The starting design was a 114-residue nanobody (VHH) set against a mostly helical face of the acylphosphatase from Candidatus Woesearchaeota archaeon. All structures here were modeled, and every effect on binding is a prediction drawn from them, not a measurement.

Target sequence: MKTEKTVKILVKGKVQGVFFRANVRKKALELGLVGYAKNLENGDVEVVAQGGGAAILALEDFIRSSPGASAVEEMSRMEHAGAFSSFDAY

Starting nanobody: QVQLVETGGGLVQPGGSLRLSCTASGFDLRRSLATWYRQAPGKQRELVAVIGKNQGRGNYTDSVRGRFTISRDNTKNMVYLQMNSLKPEDTAVYYCNVTSESSWGQGTQVTVSS

The predicted pose of the binder on its target:
Amino acid sequence: MKTEKTVKILVKGKVQGVFFRANVRKKALELGLVGYAKNLENGDVEVVAQGGGAAILALEDFIRSSPGASAVEEMSRMEHAGAFSSFDAY
Amino acid sequence: QVQLVETGGGLVQPGGSLRLSCTASGFDLRRSLATWYRQAPGKQRELVAVIGKNQGRGNYTDSVRGRFTISRDNTKNMVYLQMNSLKPEDTAVYYCNVTSESSWGQGTQVTVSS
């Protein structure tokens, strides 16, 4: 029975140029998640995470805590799809 | 400085139970979700369970759902893992943590063997 989930999280705030994607990648790898964290042209970061529901909840909590020098102002979550073998930052 | 101390591990037969405890110092557990991880010999550390900042419902990986229960006592700055119906594949060093932290304690060894 498959319980793997994929979510897309759009993160707004002071989240570019502050090592946010690198911090998210490090935590995601610790949690055993695959996906990516990507800077968007509008200043947001798009985070796609695939893995267990508990791990995704933990990653969301990490992001909400404004890791490092970031200041997360909004997060929105949606179901997503895709196949990933690593967690990348770009 | 955050310090995490895990206790309660031991040797138990398949089908048995253990209760692990985690004491945090230098950190207020109310600031983050609390987590348990485990690391079996030769494997990477893996997430086992997560619980919200307040006492509430836990979330679990498939391999332990229905058998393990995570809980917390914020007044004592403690996190627990009740492990029931233990299997040999649960043998590992168990670590507690919080989502905001990447430092690790020494862990507590759980060995399930007949």

Residues are numbered sequentially along each chain, not by an antibody scheme. The nanobody used its framework as well as its CDR loops. Framework Y37 and W104 lay against target E30, with Y37 hydrogen-bonded to it. Binder L47 covered target L31, A54 and A55, and binder D62 hydrogen-bonded to target T3.

From CDR2, V50 and N59 rested on target A54, with N59 also reaching target L57. All three CDRs met at target D61, through L33, K53 and T99. CDR3 also made backbone hydrogen bonds from T99 and E101 to target K27, and a hydrogen bond from S102 to target E30. This design was the first baseline, meaning the best design so far, on which each new one was built and against which it was judged.

## Design 1: G58F+T99V

Binder G58 in CDR2 had no steady contact. T99 in CDR3 lay against target A58 and D61, hydrogen-bonding to D61 and, through its backbone, to K27. The pair gave a large predicted loss, and the nanobody could not be placed reliably. Valine lacks the threonine hydroxyl, but the contacts did not show whether that mattered.

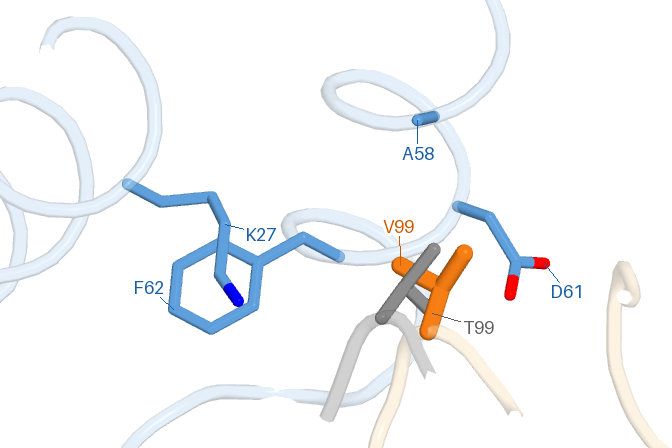
T99V beside target K27, A58, D61 and F62, with the old side chain gray, the new one orange and target residues blue. Here and below, any dashes link polar atoms that lie close in one sampled model; the discussion ignores those that don't recur across predictions.

## Design 2: S32Y+L33R

In CDR1, S32 only grazed target D61, while L33 leaned on it and made a backbone hydrogen bond to it. Computed binding went down sharply, leaving no dependable pose. An arginine near an aspartate can look attractive, but this long side chain may not have fitted, and the tyrosine added bulk of its own.

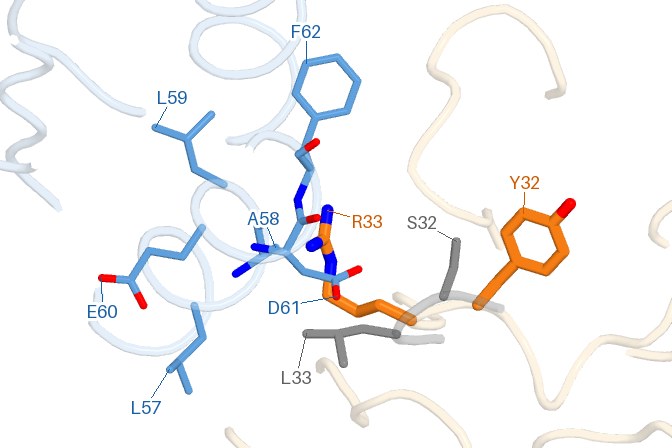
L33R and S32Y laid onto the earlier pose, by target residues L57 to F62.

## Design 3: L33T+S100T+E101G

Binder L33 sat on target D61, while in CDR3 S100 brushed target F62 and the E101 backbone bonded to target K27. Predicted binding was greatly reduced, and the model settled on no clear arrangement. Glycine might have loosened the backbone that held K27, though its effect could not be separated from the other two.

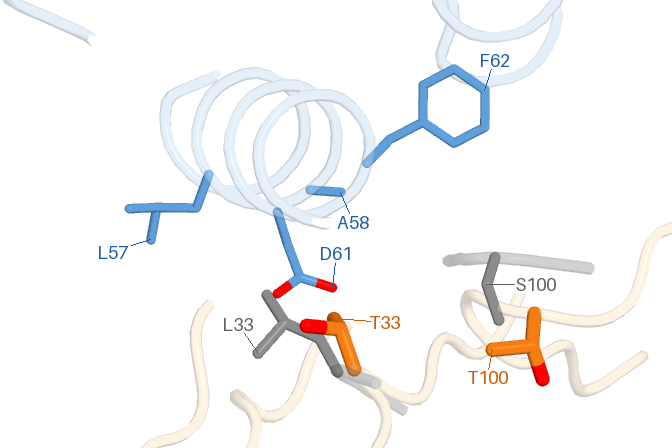
L33T and S100T superimposed on the earlier pose, with target L57, A58, D61 and F62.

## Design 4: V50T+N59Q+S100N

Binder V50 and N59 both rested on target A54, N59 also met target L57, and binder S100 lightly touched target F62. The combination was computed to be strongly unfavorable, with no trustworthy pose. One plausible cost was putting a threonine hydroxyl against a nonpolar stretch of helix.

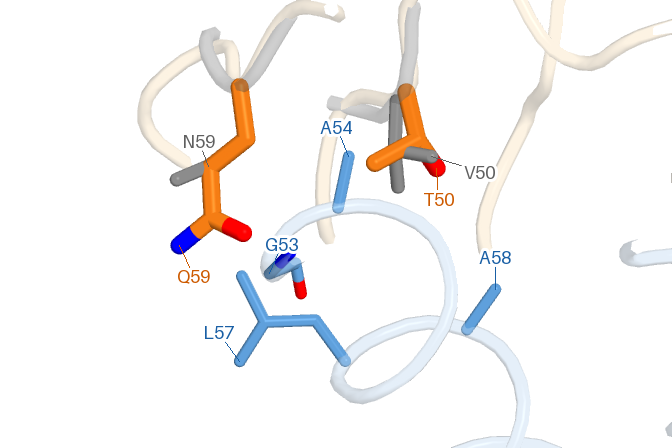
N59Q and V50T placed on the earlier pose, near target G53, A54, L57 and A58.

## Design 5: L33R+N59F+E101D

These substitutions replaced binder L33 at target D61, N59 at target A54 and L57, and E101 at target K27. A large predicted loss followed, and the binding geometry was uncertain. Both designs containing R33 had now fared badly, which suggested crowding there, although the phenylalanine ring could equally have been responsible here.

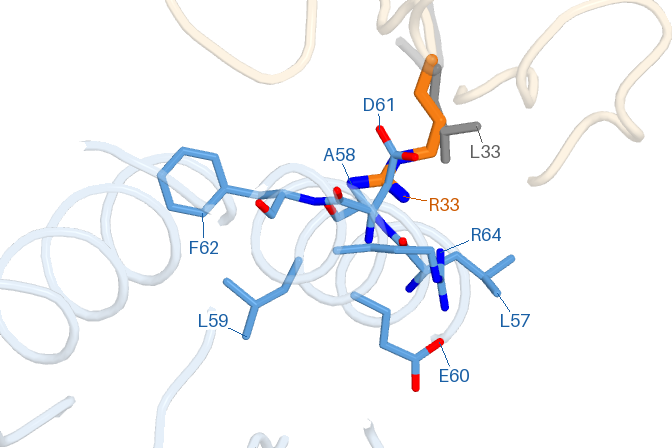
L33R overlaid on the earlier pose, among target L57 to F62 and R64.

## Design 6: S32D+L33N+E101M

Binder S32 and L33 lay at the edge of target D61 and against it, respectively, and the E101 backbone held target K27. Computed binding fell steeply. No reliable complex emerged, but an aspartate at position 32 would have put negative charge near D61, so repulsion was a reasonable suspect.

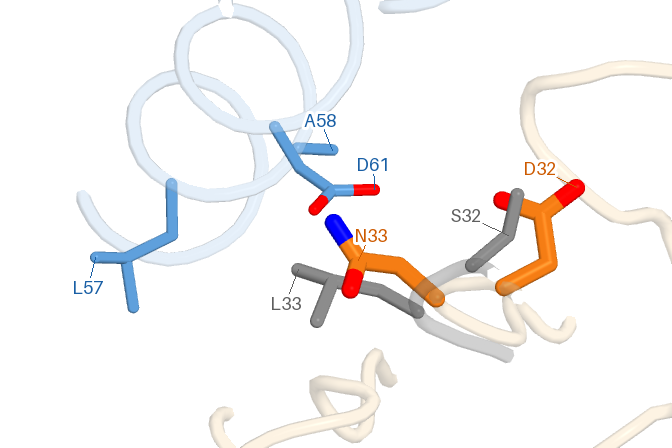
L33N and S32D laid onto the earlier pose, with target L57, A58 and D61.

## Design 7: S32Y+S102K

Binder S32 skimmed target D61, and S102 in CDR3 hydrogen-bonded to target E30. Predicted binding was much reduced, without a credible pose. Lysine could in principle have paired with E30, but charge helps only where the geometry allows it. Either enlarged side chain might have been at fault.

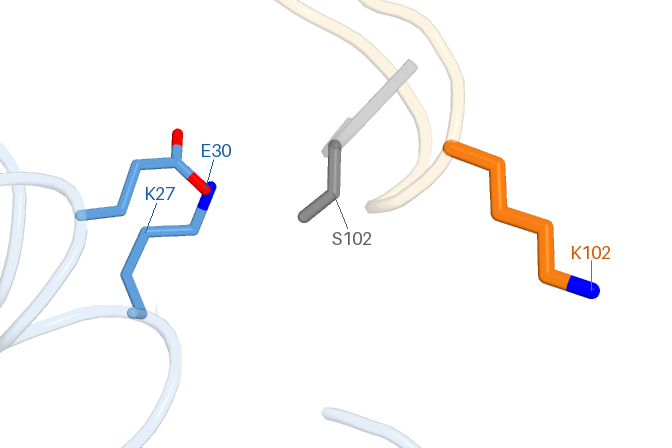
S102K set on the earlier pose, beside target K27 and E30.

## Design 8: S32H+L33T+T99V

All three binder residues bordered target D61: S32 marginally, L33 and T99 through packing and hydrogen bonds. T99 also contacted target K27 and A58. Predicted binding was improved, and this design became the baseline.

Binder T33 lay against target D61 and hydrogen-bonded to it, while H32 made no steady contact. V99 gave up the hydrogen bond to D61, kept the other contacts and added target F62. Binder V50 also reached target A58. The loops seemed to have divided the work, with CDR1 serving the carboxylate and CDR3 the nonpolar patch. L33T and T99V had each appeared in a large predicted loss, so they may have depended on each other or on H32.

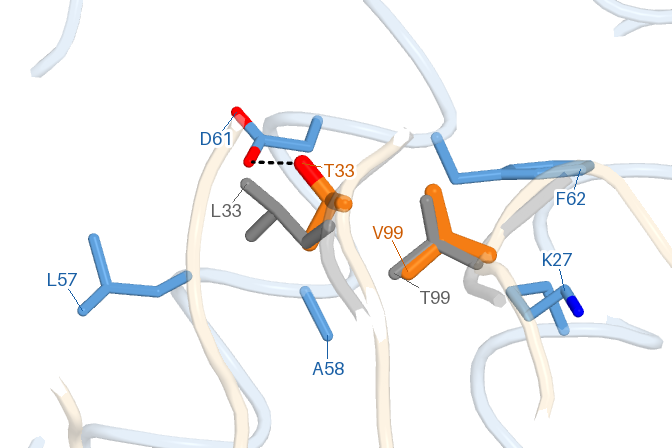
T99V and L33T with target K27, L57, A58, D61 and F62.

## Design 9: V50W+N59L+V99I

Binder V50 covered target A54 and A58, and N59 covered target A54 and L57. V99 lay on target A58, D61 and F62, its backbone bonded to K27. The outcome was a large predicted loss, with no well-defined pose. All three substitutions added nonpolar bulk against one helix, and the tryptophan in particular may have had too little room.

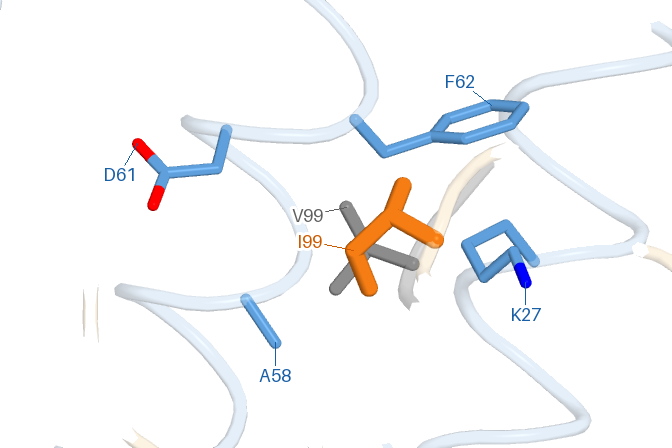
V99I superimposed on the earlier pose, by target K27, A58, D61 and F62.

## Design 10: K53A+S100T

Binder K53 had formed a salt bridge with target D61 at the start but had no steady contact in this baseline. Binder S100 just reached target F62. Computed binding went up, and both substitutions were carried forward.

Binder A53 made no steady contact either, and T100 only brushed target F62 and S65, so the contacts did not explain the gain. Shedding an idle, flexible lysine or stiffening CDR3 might have contributed.

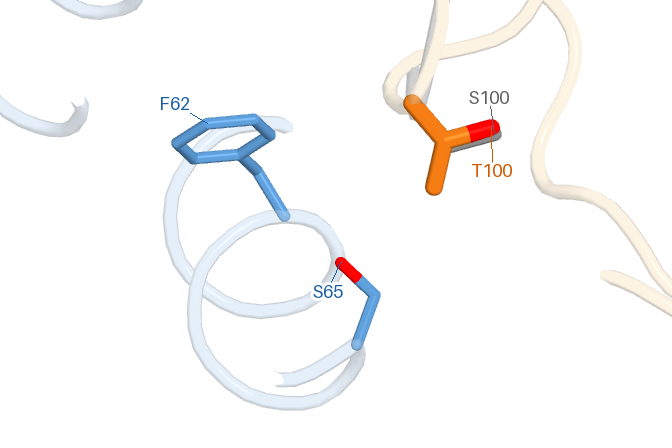
S100T near target F62 and S65.

## Design 11: A34L+E101S

A34 in CDR1 had no steady target contact, and binder E101 bonded to target K27 through its backbone. Predicted binding was essentially unchanged, so the baseline stayed. L34 remained off the interface, S101 kept the backbone bond, and binder S102 regained a hydrogen bond to target E30. The glutamate side chain therefore appeared dispensable, as one might expect for a main-chain contact.

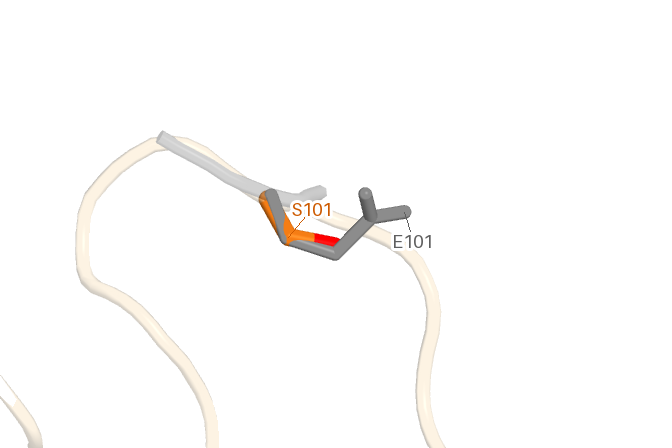
E101S, with no target residue close enough to be drawn.

## Design 12: G52I+N59L+E101P

Binder G52 in CDR2 grazed target D61, N59 sat on target A54 and L57, and the E101 backbone engaged target K27. The set was computed to be highly unfavorable, and no pose could be trusted. Proline could have distorted the CDR3 backbone, while isoleucine demanded space where there had been no side chain. N59L, shared with design 9, was also a candidate.

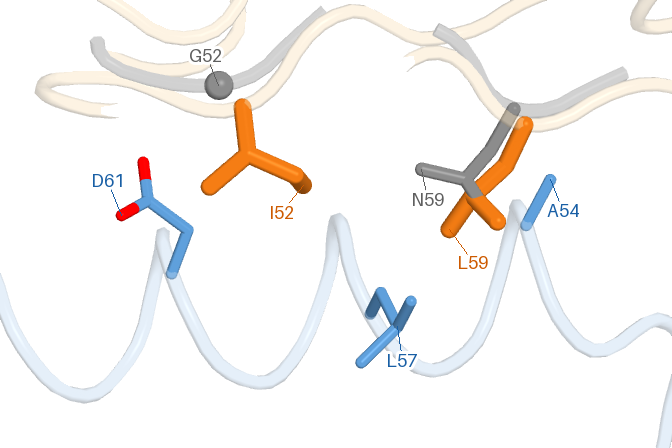
N59L and G52I with target A54, L57 and D61.

## Design 13: V50I+N59Y

Binder V50 and N59 shared target A54, the first extending to target A58 and the second to target L57. Computed binding dropped a long way, and the placement became unreliable. Both replacements were larger, which again suggested that CDR2 sat too close to this helix to accept more volume at these positions.

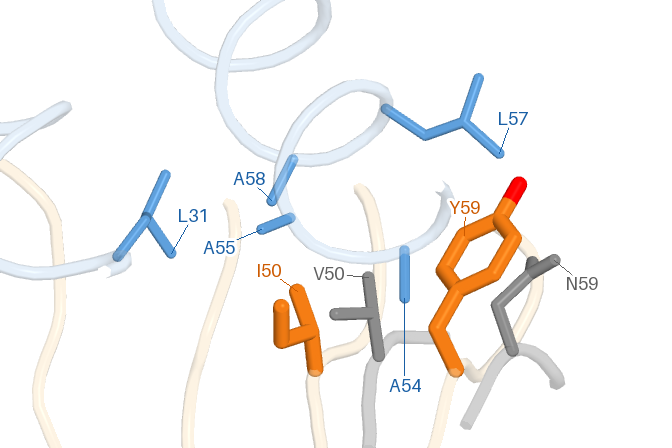
V50I and N59Y beside target L31, A54, A55, L57 and A58.

## Design 14: A34M+G58F

Neither binder A34 nor binder G58 had a steady contact with the target. Replacing them gave a predicted gain and a new baseline.

M34 stayed off the interface and F58 only skimmed target L57, but their surroundings changed. Binder R57 now lay against target L57 and gained a salt bridge to target E60, and binder V50 also reached L57. In exchange, binder N59 lost target L57 and V99 lost target D61. Replacing a flexible glycine may have reshaped CDR2 and presented the arginine better, although M34 could have contributed. G58F had been part of the large predicted loss in design 1, so context seemed to matter.

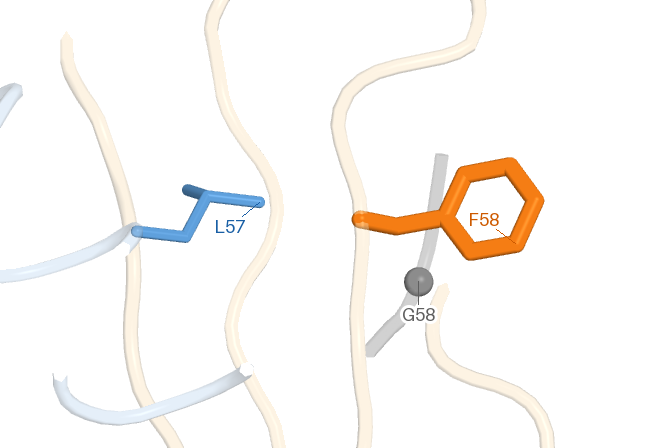
G58F next to target L57.

## Design 15: V50Q+S102A

Binder V50 now spanned target A54, L57 and A58, whereas S102 made only glancing contact with target K26, K27 and E30. Predicted binding was severely reduced, with no convincing pose. The likelier cause was a longer, polar glutamine in a snug nonpolar site, though the alanine was not tested alone.

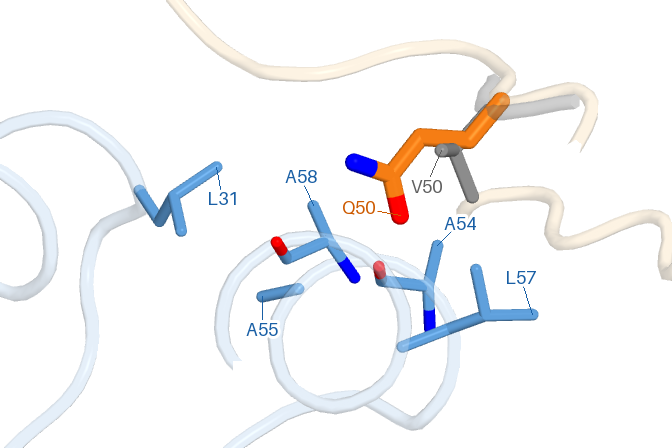
V50Q laid onto the earlier pose, among target L31, A54, A55, L57 and A58.

## Design 16: R57E+N59F

Binder R57 lay along target L57 and D61 and formed salt bridges with E60 and D61, close to the like charge of target R64. Binder N59 rested on target G53 and A54. Computed binding went far down, and the model found no secure pose. Reversing the charge probably turned attraction to the two carboxylates into repulsion, and the ring at position 59 may have added crowding.

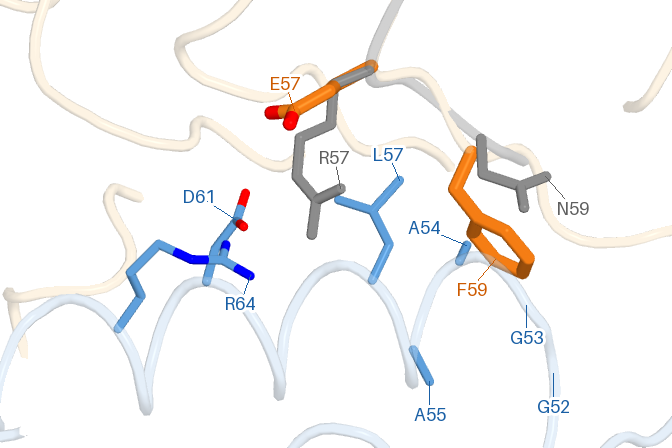
R57E and N59F overlaid on the earlier pose, with target residues including G53, A54, L57, D61 and R64.

## Design 17: N59S+T100V

Binder N59 contacted target G53 and A54, and T100 lay at the fringe of target K27, F62 and S65. The result was a predicted loss, clear but not large. S59 kept A54 and lost G53, while V100 still brushed F62 and S65. Serine may have been too short to cover this end of the helix, though the hydroxyl removed at position 100 could also have counted.

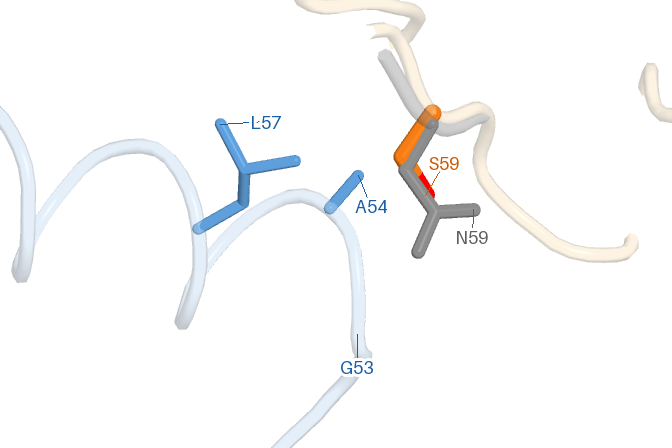
N59S near target G53, A54 and L57.

## Design 18: G52H+R57Y

Binder G52 was just within reach of target D61, and binder R57 paired with target E60 and D61 while lying on L57. The substitutions were computed to be very unfavorable, and the pose was left unresolved. Tyrosine could not have replaced the salt bridges, and histidine may have crowded position 52, as suspected for isoleucine.

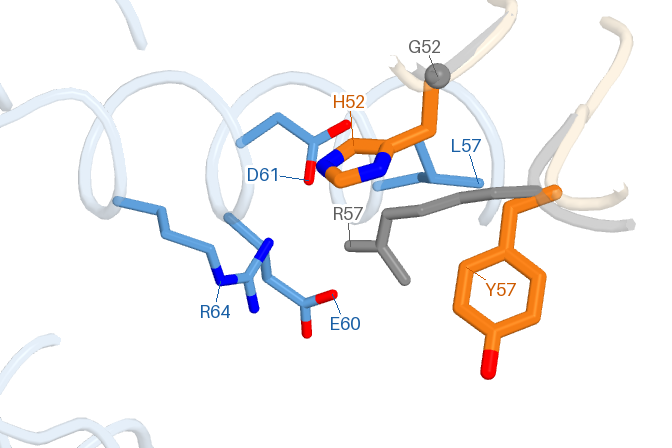
R57Y and G52H placed on the earlier pose, by target L57, E60, D61 and R64.

## Design 19: N59D+T100S

Binder N59 sat against target G53 and A54, and T100 lightly touched target K27, F62 and S65. Computed binding held about level, and the baseline was kept.

D59 preserved both contacts and added a hydrogen bond to the backbone of target A54. S100 stayed peripheral, and binder V99 regained target D61. Aspartate is close to asparagine in size and shape, which probably preserved the fit, but the added contacts brought no net predicted gain.

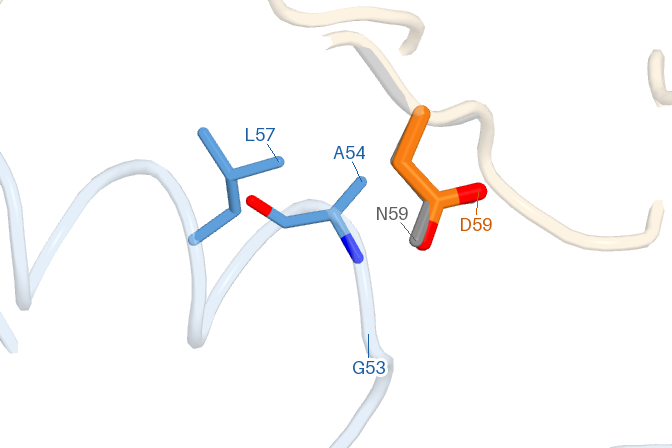
N59D with target G53, A54 and L57.

## The final design

The best design was design 14, which carried S32H+L33T+A34M+K53A+G58F+T99V+S100T relative to the start. Its predicted binding was greatly improved over the starting nanobody, and its interface was modeled with confidence.

Final sequence: QVQLVETGGGLVQPGGSLRLSCTASGFDLRRHTMTWYRQAPGKQRELVAVIGANQGRFNYTDSVRGRFTISRDNTKNMVYLQMNSLKPEDTAVYYCNVVTESSWGQGTQVTVSS

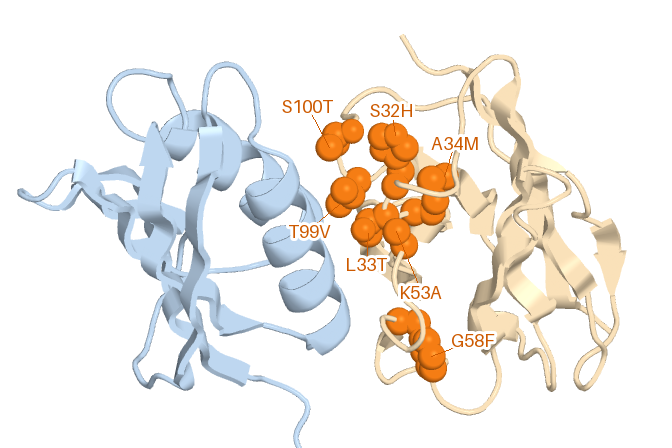
The whole final complex, with the target pale blue, the binder pale orange and side chains that differ from the start as orange spheres.

## What this target wants

The predictions favored compact nonpolar side chains against the patch formed by target A54, L57, A58 and F62, supplied by binder V50 and V99. For the acidic residues alongside, they favored a small hydrogen-bonding residue, binder T33, at target D61, and a long positive one, binder R57, across target E60 and D61. Binder position 59 suited something the size of asparagine or aspartate against target G53 and A54.

Target K27 was held by the backbone of binder residues 99 and 101, so CDR3 shape probably mattered more than the charge at 101. Framework Y37 and W104 at target E30, L47 at target L31, A54 and A55, and D62 at target T3 completed the interface, but were never varied.

The predictions disfavored designs with larger or polar residues at binder position 50, larger ones at 59, bulk at 52, arginine at 33, glycine or proline at 101, or no arginine at 57. All these substitutions came with others, so each warning is an inference. The predicted gains came from modest changes at the contacts and from substitutions just outside them, and some of those substitutions featured in a gain in one combination and a loss in another.